Refining a minibinder against a Volvox MAGE domain protein

The target is a MAGE domain-containing protein from Volvox carteri f. nagariensis, possibly a single domain of it.

Target sequence: MAAKVLKGYLFEAVMHAALATGGKFDVLPLDPKTLERGKEEKLDIPECKQYNIFTDNEVHGMMSTKMDTYLRPKSSNFPVIDALMVLAMYLFQMTVSAMKEINADDLEDVFKRLGISAPGQEGRQPSLYFVVDPSIYNKFKVRAGTKKRKACEEREAAWPPDPKKHERSANTRLYILRGCSSCSPGGSTG

Starting 66-residue binder: LSVDEELRELRRLERRVLAVAAPYERLVESKMSPENRRRLERYMRERRREIRREYRRVVREIRRRA

The two are predicted to dock like this:
């Protein structure tokens, strides 16, 4: 319990290594409106030949780097994502928690900061992967967050995206990705 | 678990976290420009400091509860 933050650091370090190396991973697609799990699929991630750490000042240009690049924000407080891959426009959020909330405004803002164009101009379709510890993979939940309505004190759901307001987020595929065991460096990927 | 057992388990966890970073650095080092290698070095130094701070915080919490 008290060591959850340290366990999170371990898992994150393992998963950065595993994802940048590439391989085959188990994923569960999520319905973009209901966030319900679909049928398990295999994801084939090619090895990234380049690895960059970017600062807040550099965020806008990151999707223009080489296609085989694995990108990490320098800031530990960067919103929504812990890493991304340029080639397939894969975004990753790593967690040891059994539940995460998703917010369309936050995701849309991240896309805009990265310089990702609206779907009509960008040919690549983004994917957001919730990378989770294997022990929670089958029970991990993604839920809509809440946000305050400006005109009143009422709260409303922060998901699903409004296709006109959250164009990039509405075009994003969502998945849960089975992570590697944090107890074994370079552990098997399945 | 006793306090001593908790502290030993916490120390093992800290060592594993710190040990996992080094193989990753070796794996990707040849894939980086000199500028990005310096950024990785700075990032890893900062991350190791954060890990050690968190370790010390948890030690204090375990001892406070004892």
């Amino acid at each position: 319990m008290a060591a959850k933050v340290l366990k999170g650091y371990l898992f994150e370090a393992v998963m950065h290594a595993a994802l940048a190396t590439g391989g085959k991973f188990d994923v569960l697609p999520l319905d973009p409106k209901t966030l319900e799990r679909g049928k398990e699929e295999k994801l084939d991630i090619p090895e990234c030949k380049q690895y960059n750490i970017f600062t807040d000042n550099e965020v806008h240009g990151m999707m223009s780097t080489k296609m085989d690049t694995y990108l990490r924000p320098k800031s530990s407080n960067f919103p929504v994502i812990d890493a991304l891959m340029v080639l397939a426009m894969y975004l990753f959020q790593m967690t040891v928690s059994a539940m995460k909330e998703i917010n369309a405004d936050d995701l849309e803002d991240v896309f805009k900061r990265l310089g990702i164009s609206a779907p009509g101009q960008e040919g690549r379709q983004p994917s957001l992967y919730f990378v989770v510890d294997p022990s929670i993979y089958n029970k991990f939940k993604v839920r809509a967050g809440t946000k305050k309505r400006k005109a009143c004190e009422e709260r409303e759901a922060a998901w699903p995206p409004d296709p006109k307001k959250h164009e990039r987020s509405a075009n994003t595929r969502l998945y849960i990705l089975r992570g590697c065991s944090s107890c074994s460096p370079g552990g098997s990927t399945g | 678990l006793s306090v001593d057992e908790e502290l030993r388990e916490l120390r093992r966890l800290e060592r594993r976290v710190l040990a996992v970073a080094a193989p990753y650095e070796r794996l990707v080092e040849s894939k980086m420009s000199p500028e990005n290698r310096r950024r990785l070095e700075r990032y890893m130094r900062e991350r190791r400091r954060e890990i050690r701070r968190e370790y010390r915080r948890v030690v204090r919490e375990i001892r406070r509860r004892a």

The binder lays two helices against the target. From the first, Leu13, Val17, Val20 and Tyr24 line the target's helical stretch from Ala3 to Ala17. Further along, binder Val28, Met32, Leu40 and Tyr43 rest on a target strand bearing Tyr51 and Ile53. Salt bridges join binder Lys31, Arg39 and Arg47 to target Glu47, Glu58 and Glu12, respectively.

Every structure and outcome here comes from a model's prediction, and none from laboratory measurement. Each round mutates the current lead, initially the starting design, and is judged against it.

Round 1. L13I alters a first-helix leucine that packs against target Ala3 and Leu6. Predicted binding is reduced, and the binder has no reliable placement. Isoleucine is equally hydrophobic, but it branches next to the backbone, which may suit this helical site poorly.

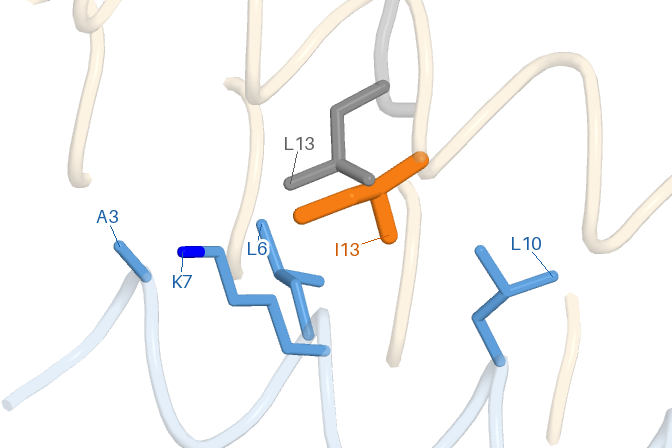
L13I near target Ala3, Leu6, Lys7 and Leu10, with the old side chain gray, the new one orange and target residues blue. Dashes in these pictures mark polar contacts in a single prediction; the text goes by what most predictions agree on, which may be fewer bonds.

Round 2. E50A removes a second-helix glutamate that grazes target Ser76. Predicted binding is essentially unchanged, so the lead stays. The alanine brushes target Tyr9, and binder Arg16 gains a hydrogen bond to the backbone of target Ser182. The glutamate apparently contributes little.

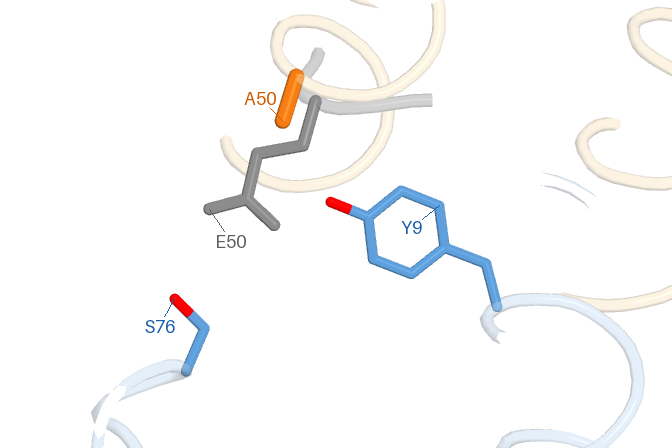
E50A with target Tyr9 and Ser76.

Round 3. L13Q puts a polar side chain where leucine meets target Ala3 and Leu6. Computed binding holds about level, and the mutation is not kept. Glutamine only skims those residues, while binder Tyr55 picks up packing against target Ala2 and Leu6. Since glutamine is tolerated and isoleucine is not, shape may matter more here than hydrophobicity.

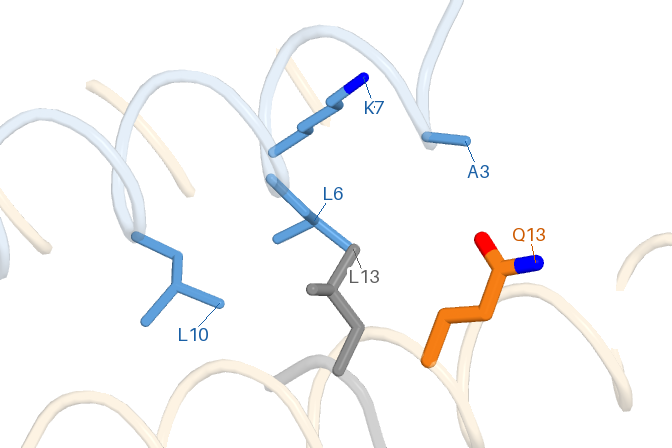
L13Q with target Ala3, Leu6, Lys7 and Leu10.

Round 4. R16F+K31D changes two first-helix residues. Arg16 has no stable target partner, while Lys31 pairs with target Glu47 and hydrogen-bonds to the backbone of target Cys48. Computed binding goes down, with no dependable pose. Aspartate would face a like charge at target Glu47, a plausible cause, though the phenylalanine may contribute.

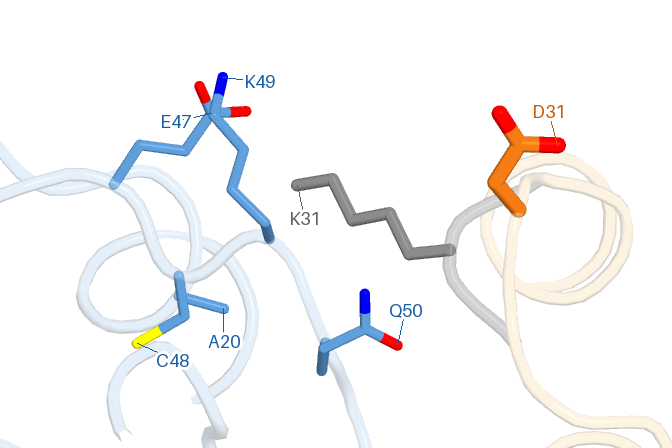
K31D laid onto the earlier pose, near target Glu47, Cys48 and Lys49.

Round 5. L10F+Y24A enlarges Leu10, which lightly contacts target Ala3 and Leu6, and trims Tyr24, which rests on target Ala17. Predicted binding is reduced, and the model cannot place this variant with confidence. Losing the tyrosine ring could leave a gap, or phenylalanine could crowd the target helix.

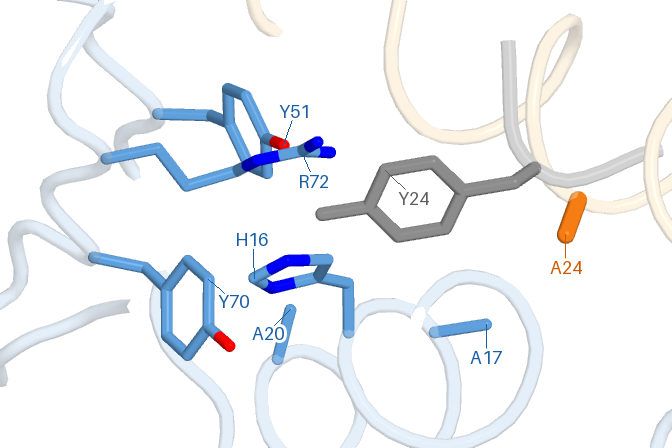
Y24A laid onto the earlier pose, near target His16, Ala17 and Ala20.

Round 6. N36H replaces an asparagine early in the second helix that hydrogen-bonds to target Asn52. The mutation lowers predicted binding and leaves the pose uncertain. Histidine can also form hydrogen bonds, but its rigid ring may not present them at the angle this strand requires.

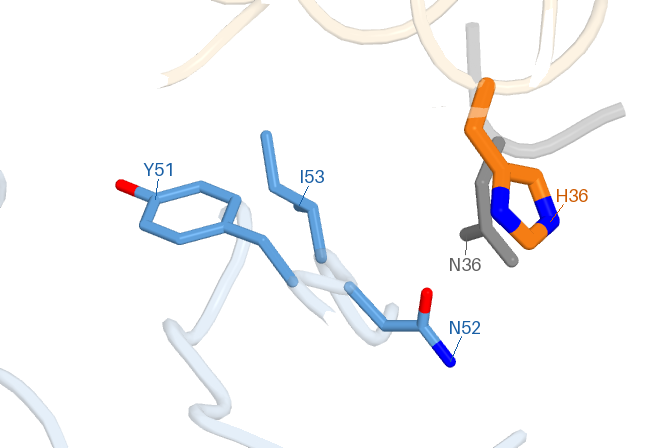
N36H with target Tyr51, Asn52 and Ile53.

Round 7. K31Q+E54V neutralizes Lys31, the partner of target Glu47, and second-helix Glu54, which packs on target Val5. Down goes computed binding, and no convincing complex emerges. Glutamine cannot form the salt bridge, and valine is a poor helix former, so either could be responsible.

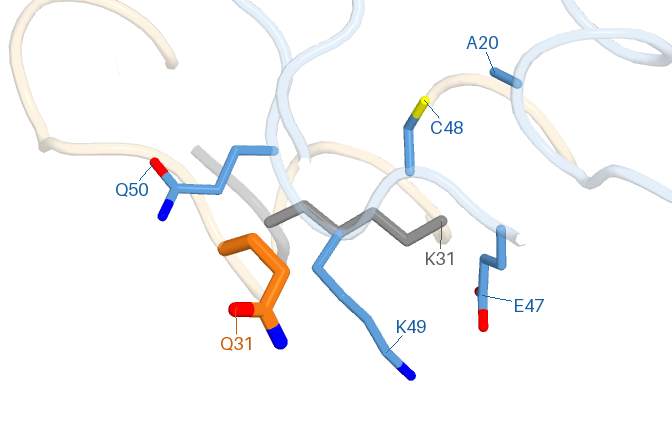
K31Q with target Glu47, Cys48 and Lys49.

Round 8. R47A+E54A shortens two second-helix side chains. Arg47 pairs with target Glu12 but also lies near the like charge of target Arg72, and Glu54 contacts target Val5. Predicted binding is reduced, without a trustworthy pose. Any relief from repulsion seems outweighed by losing the salt bridge, the packing or both.

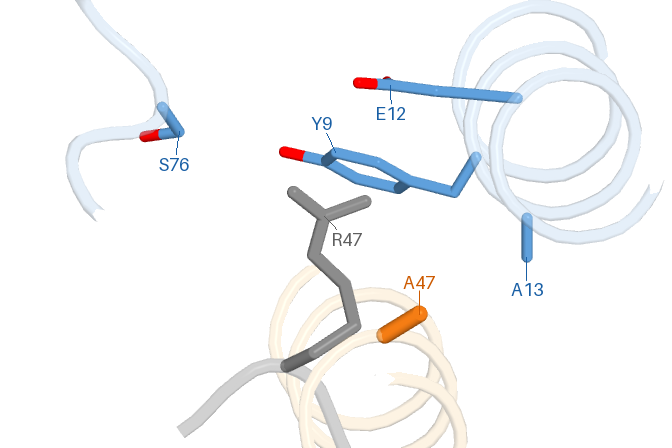
R47A with target Tyr9, Glu12, Ala13 and Ser76.

Round 9. L10D+N36V puts a charge at Leu10, on the fringe of target Ala3 and Leu6, and replaces Asn36, the hydrogen-bond partner of target Asn52. Computed binding falls, and the binder's position is unresolved. Valine's side chain cannot hydrogen-bond, and aspartate is a poor match for nonpolar neighbors, but their effects cannot be separated.

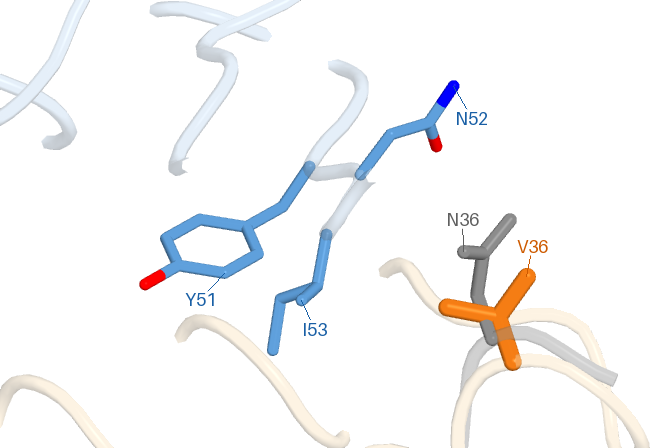
N36V laid onto the earlier pose, near target Tyr51, Asn52 and Ile53.

Round 10. V20A+E50K shrinks Val20, which packs on target Leu10, and reverses the charge of Glu50, at the edge of target Ser76. Predicted binding is improved, and this becomes the current lead. Ala20 still meets target Leu10, and Lys50 hydrogen-bonds to target Ser76. Binder Ala21, Tyr24 and Arg39 gain packing on target Tyr9, Ala13 and Ile53, respectively, while binder Val17 loses target Tyr9 and binder Leu40 loses its packing on target Ile53. The smaller residue may let the helix settle differently, and the new hydrogen bond may help, but neither mutation is tested alone.

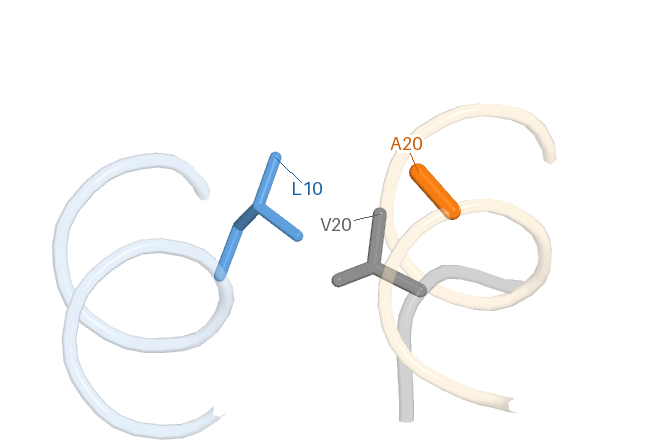
V20A beside target Leu10, with the old binder laid onto the new pose.

Round 11. E25W swaps out a first-helix glutamate that, in the current lead, hydrogen-bonds to target Tyr9. This variant shows reduced predicted binding and no settled pose. Tryptophan is bulky and cannot accept a hydrogen bond from the tyrosine hydroxyl as a carboxylate can, which probably explains the loss.

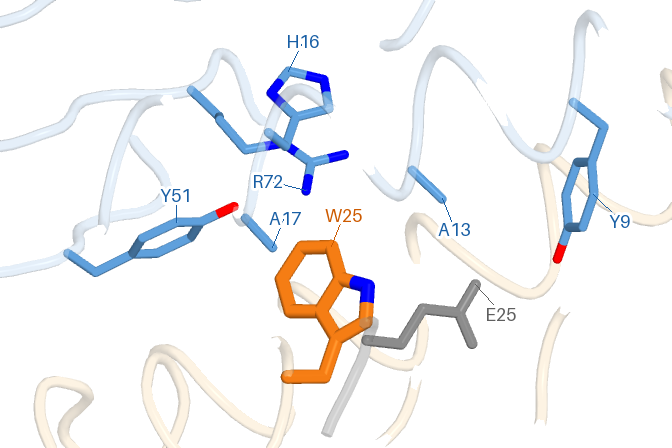
E25W with target Tyr9, Ala13, His16 and Ala17.

Round 12. E25D+R48Y shortens that same glutamate and replaces second-helix Arg48, which just reaches target Tyr9. Computed binding goes down, and the docking is unreliable. Aspartate keeps the charge but may fall short of the target's hydroxyl, though the added tyrosine could also interfere.

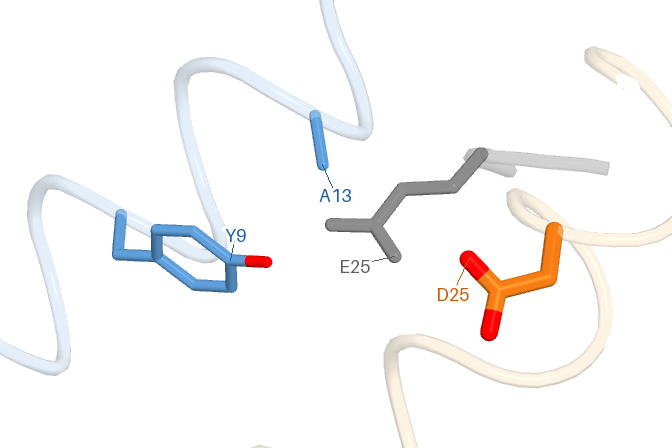
E25D laid onto the earlier pose, near target Tyr9 and Ala13.

Round 13. N36Q+M44L lengthens Asn36, hydrogen-bonded to target Asn52, and exchanges second-helix Met44, which lies against target Tyr9. Predicted binding is greatly improved, and both mutations are carried forward. Gln36 packs on target Asn52 and Ile53 and hydrogen-bonds to the latter's backbone, while Leu44 keeps the contact with target Tyr9. Binder Lys31 and Met32 gain packing on target Tyr51 and Ile53, respectively, and binder Arg48 now hydrogen-bonds to target Tyr9. A longer, flexible amide may fit the strand in a way histidine and valine cannot, although the leucine may share the credit.

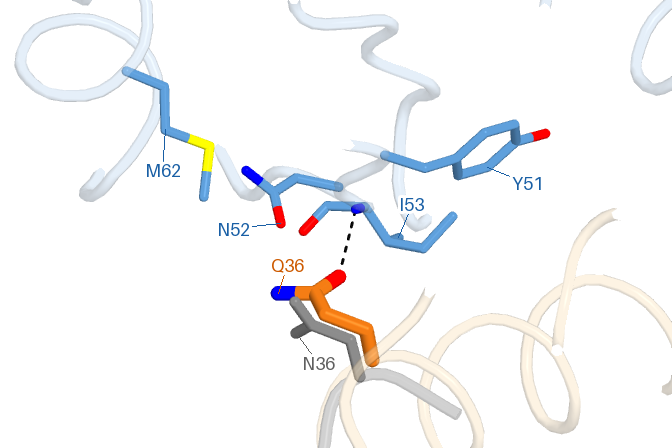
N36Q with target Tyr51, Asn52, Ile53 and Met62.

Round 14. Y24R+K31R introduces two arginines. Tyr24 currently covers target Ala13, Val14, Ala17 and Pro185, while Lys31 packs on target Ala20, Cys48 and Tyr51 and pairs with target Glu47. Computed binding drops. The pose shifts, rearranging contacts along the first helix. Arg31 preserves the salt bridge, but Arg24 retains only target Ala17. Lost aromatic packing is a likely cause, consistent with round 5, though neither round isolates it.

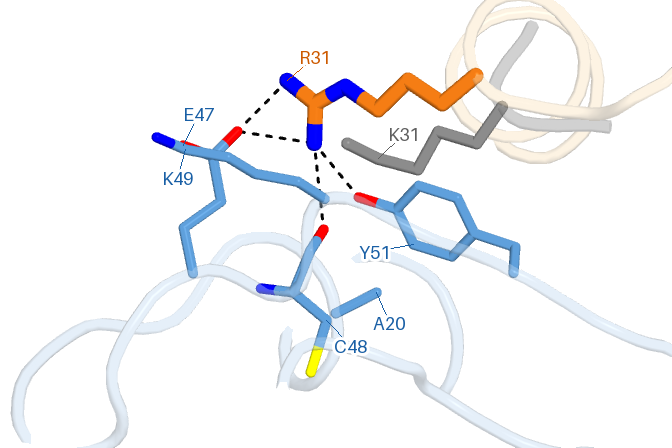
K31R with target Ala20, Glu47, Cys48, Lys49 and Tyr51.

Round 15. L40M replaces a second-helix leucine that now only grazes target Ile53 and Arg72. Computed binding goes up, and the variant takes over as lead. Methionine packs on both residues, probably because its longer, unbranched chain reaches further. Binder Tyr55 and Val58 gain packing on target Leu6 and Ala2, respectively. The gain comes despite binder Lys31, Met32 and Gln36 giving up some strand packing and binder Arg39 nearing the like charge of target Lys74.

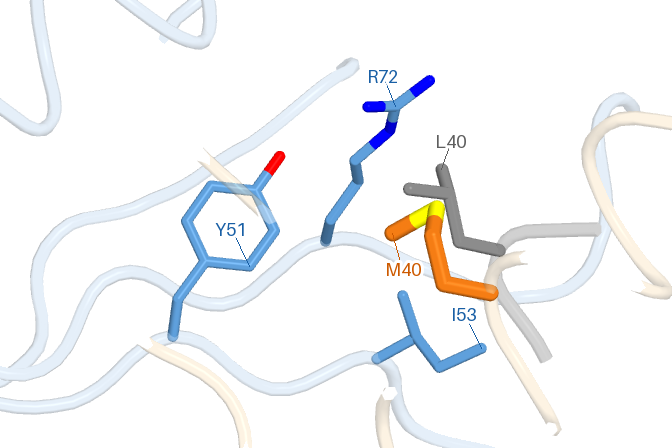
L40M with target Tyr51, Ile53 and Arg72.

The best design overall carries V20A+N36Q+L40M+M44L+E50K. Its predicted binding is far better than the starting design's, and its interface is modelled with confidence.

Final binder: LSVDEELRELRRLERRVLAAAAPYERLVESKMSPEQRRRMERYLRERRRKIRREYRRVVREIRRRA

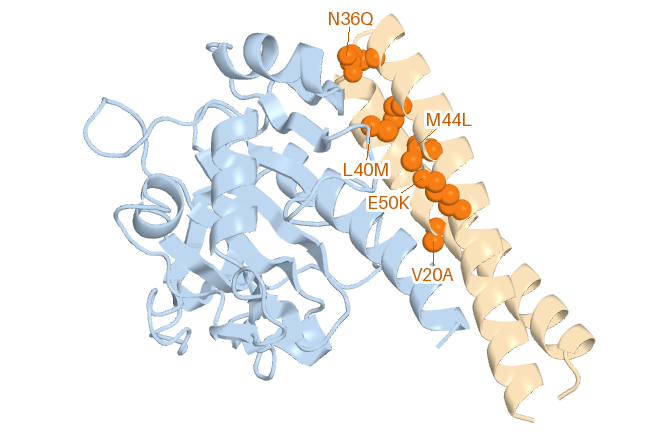
The final complex, with the target pale blue, the binder pale orange and side chains that differ from the start as orange spheres.

Along the target helix, the predictions favor mostly nonpolar packing: binder Leu13 and Val17 on target Leu6, a small Ala20 on target Leu10, and aromatic Tyr24 over target Ala13, Val14 and Ala17. Target Tyr9 is a hub, with binder Leu18, Ala21 and Ile51 packed around it and binder Glu25 and Arg48 supplying hydrogen bonds.

At the target strand, they favor long, flexible side chains, with binder Gln36 reaching the backbone of target Ile53 and binder Met40 lying across that residue and target Arg72. Positive charges at binder positions 31, 39 and 47 complement the target's glutamates, and binder Lys50 reaches target Ser76.

The clearest binder substitutions to avoid are isoleucine at 13, tryptophan at 25 and histidine at 36. On evidence from paired mutations only, the predictions also discourage removing the ring at 24, shortening Glu25, replacing Leu10 or Glu54, or losing the positive charge at 31 or 47.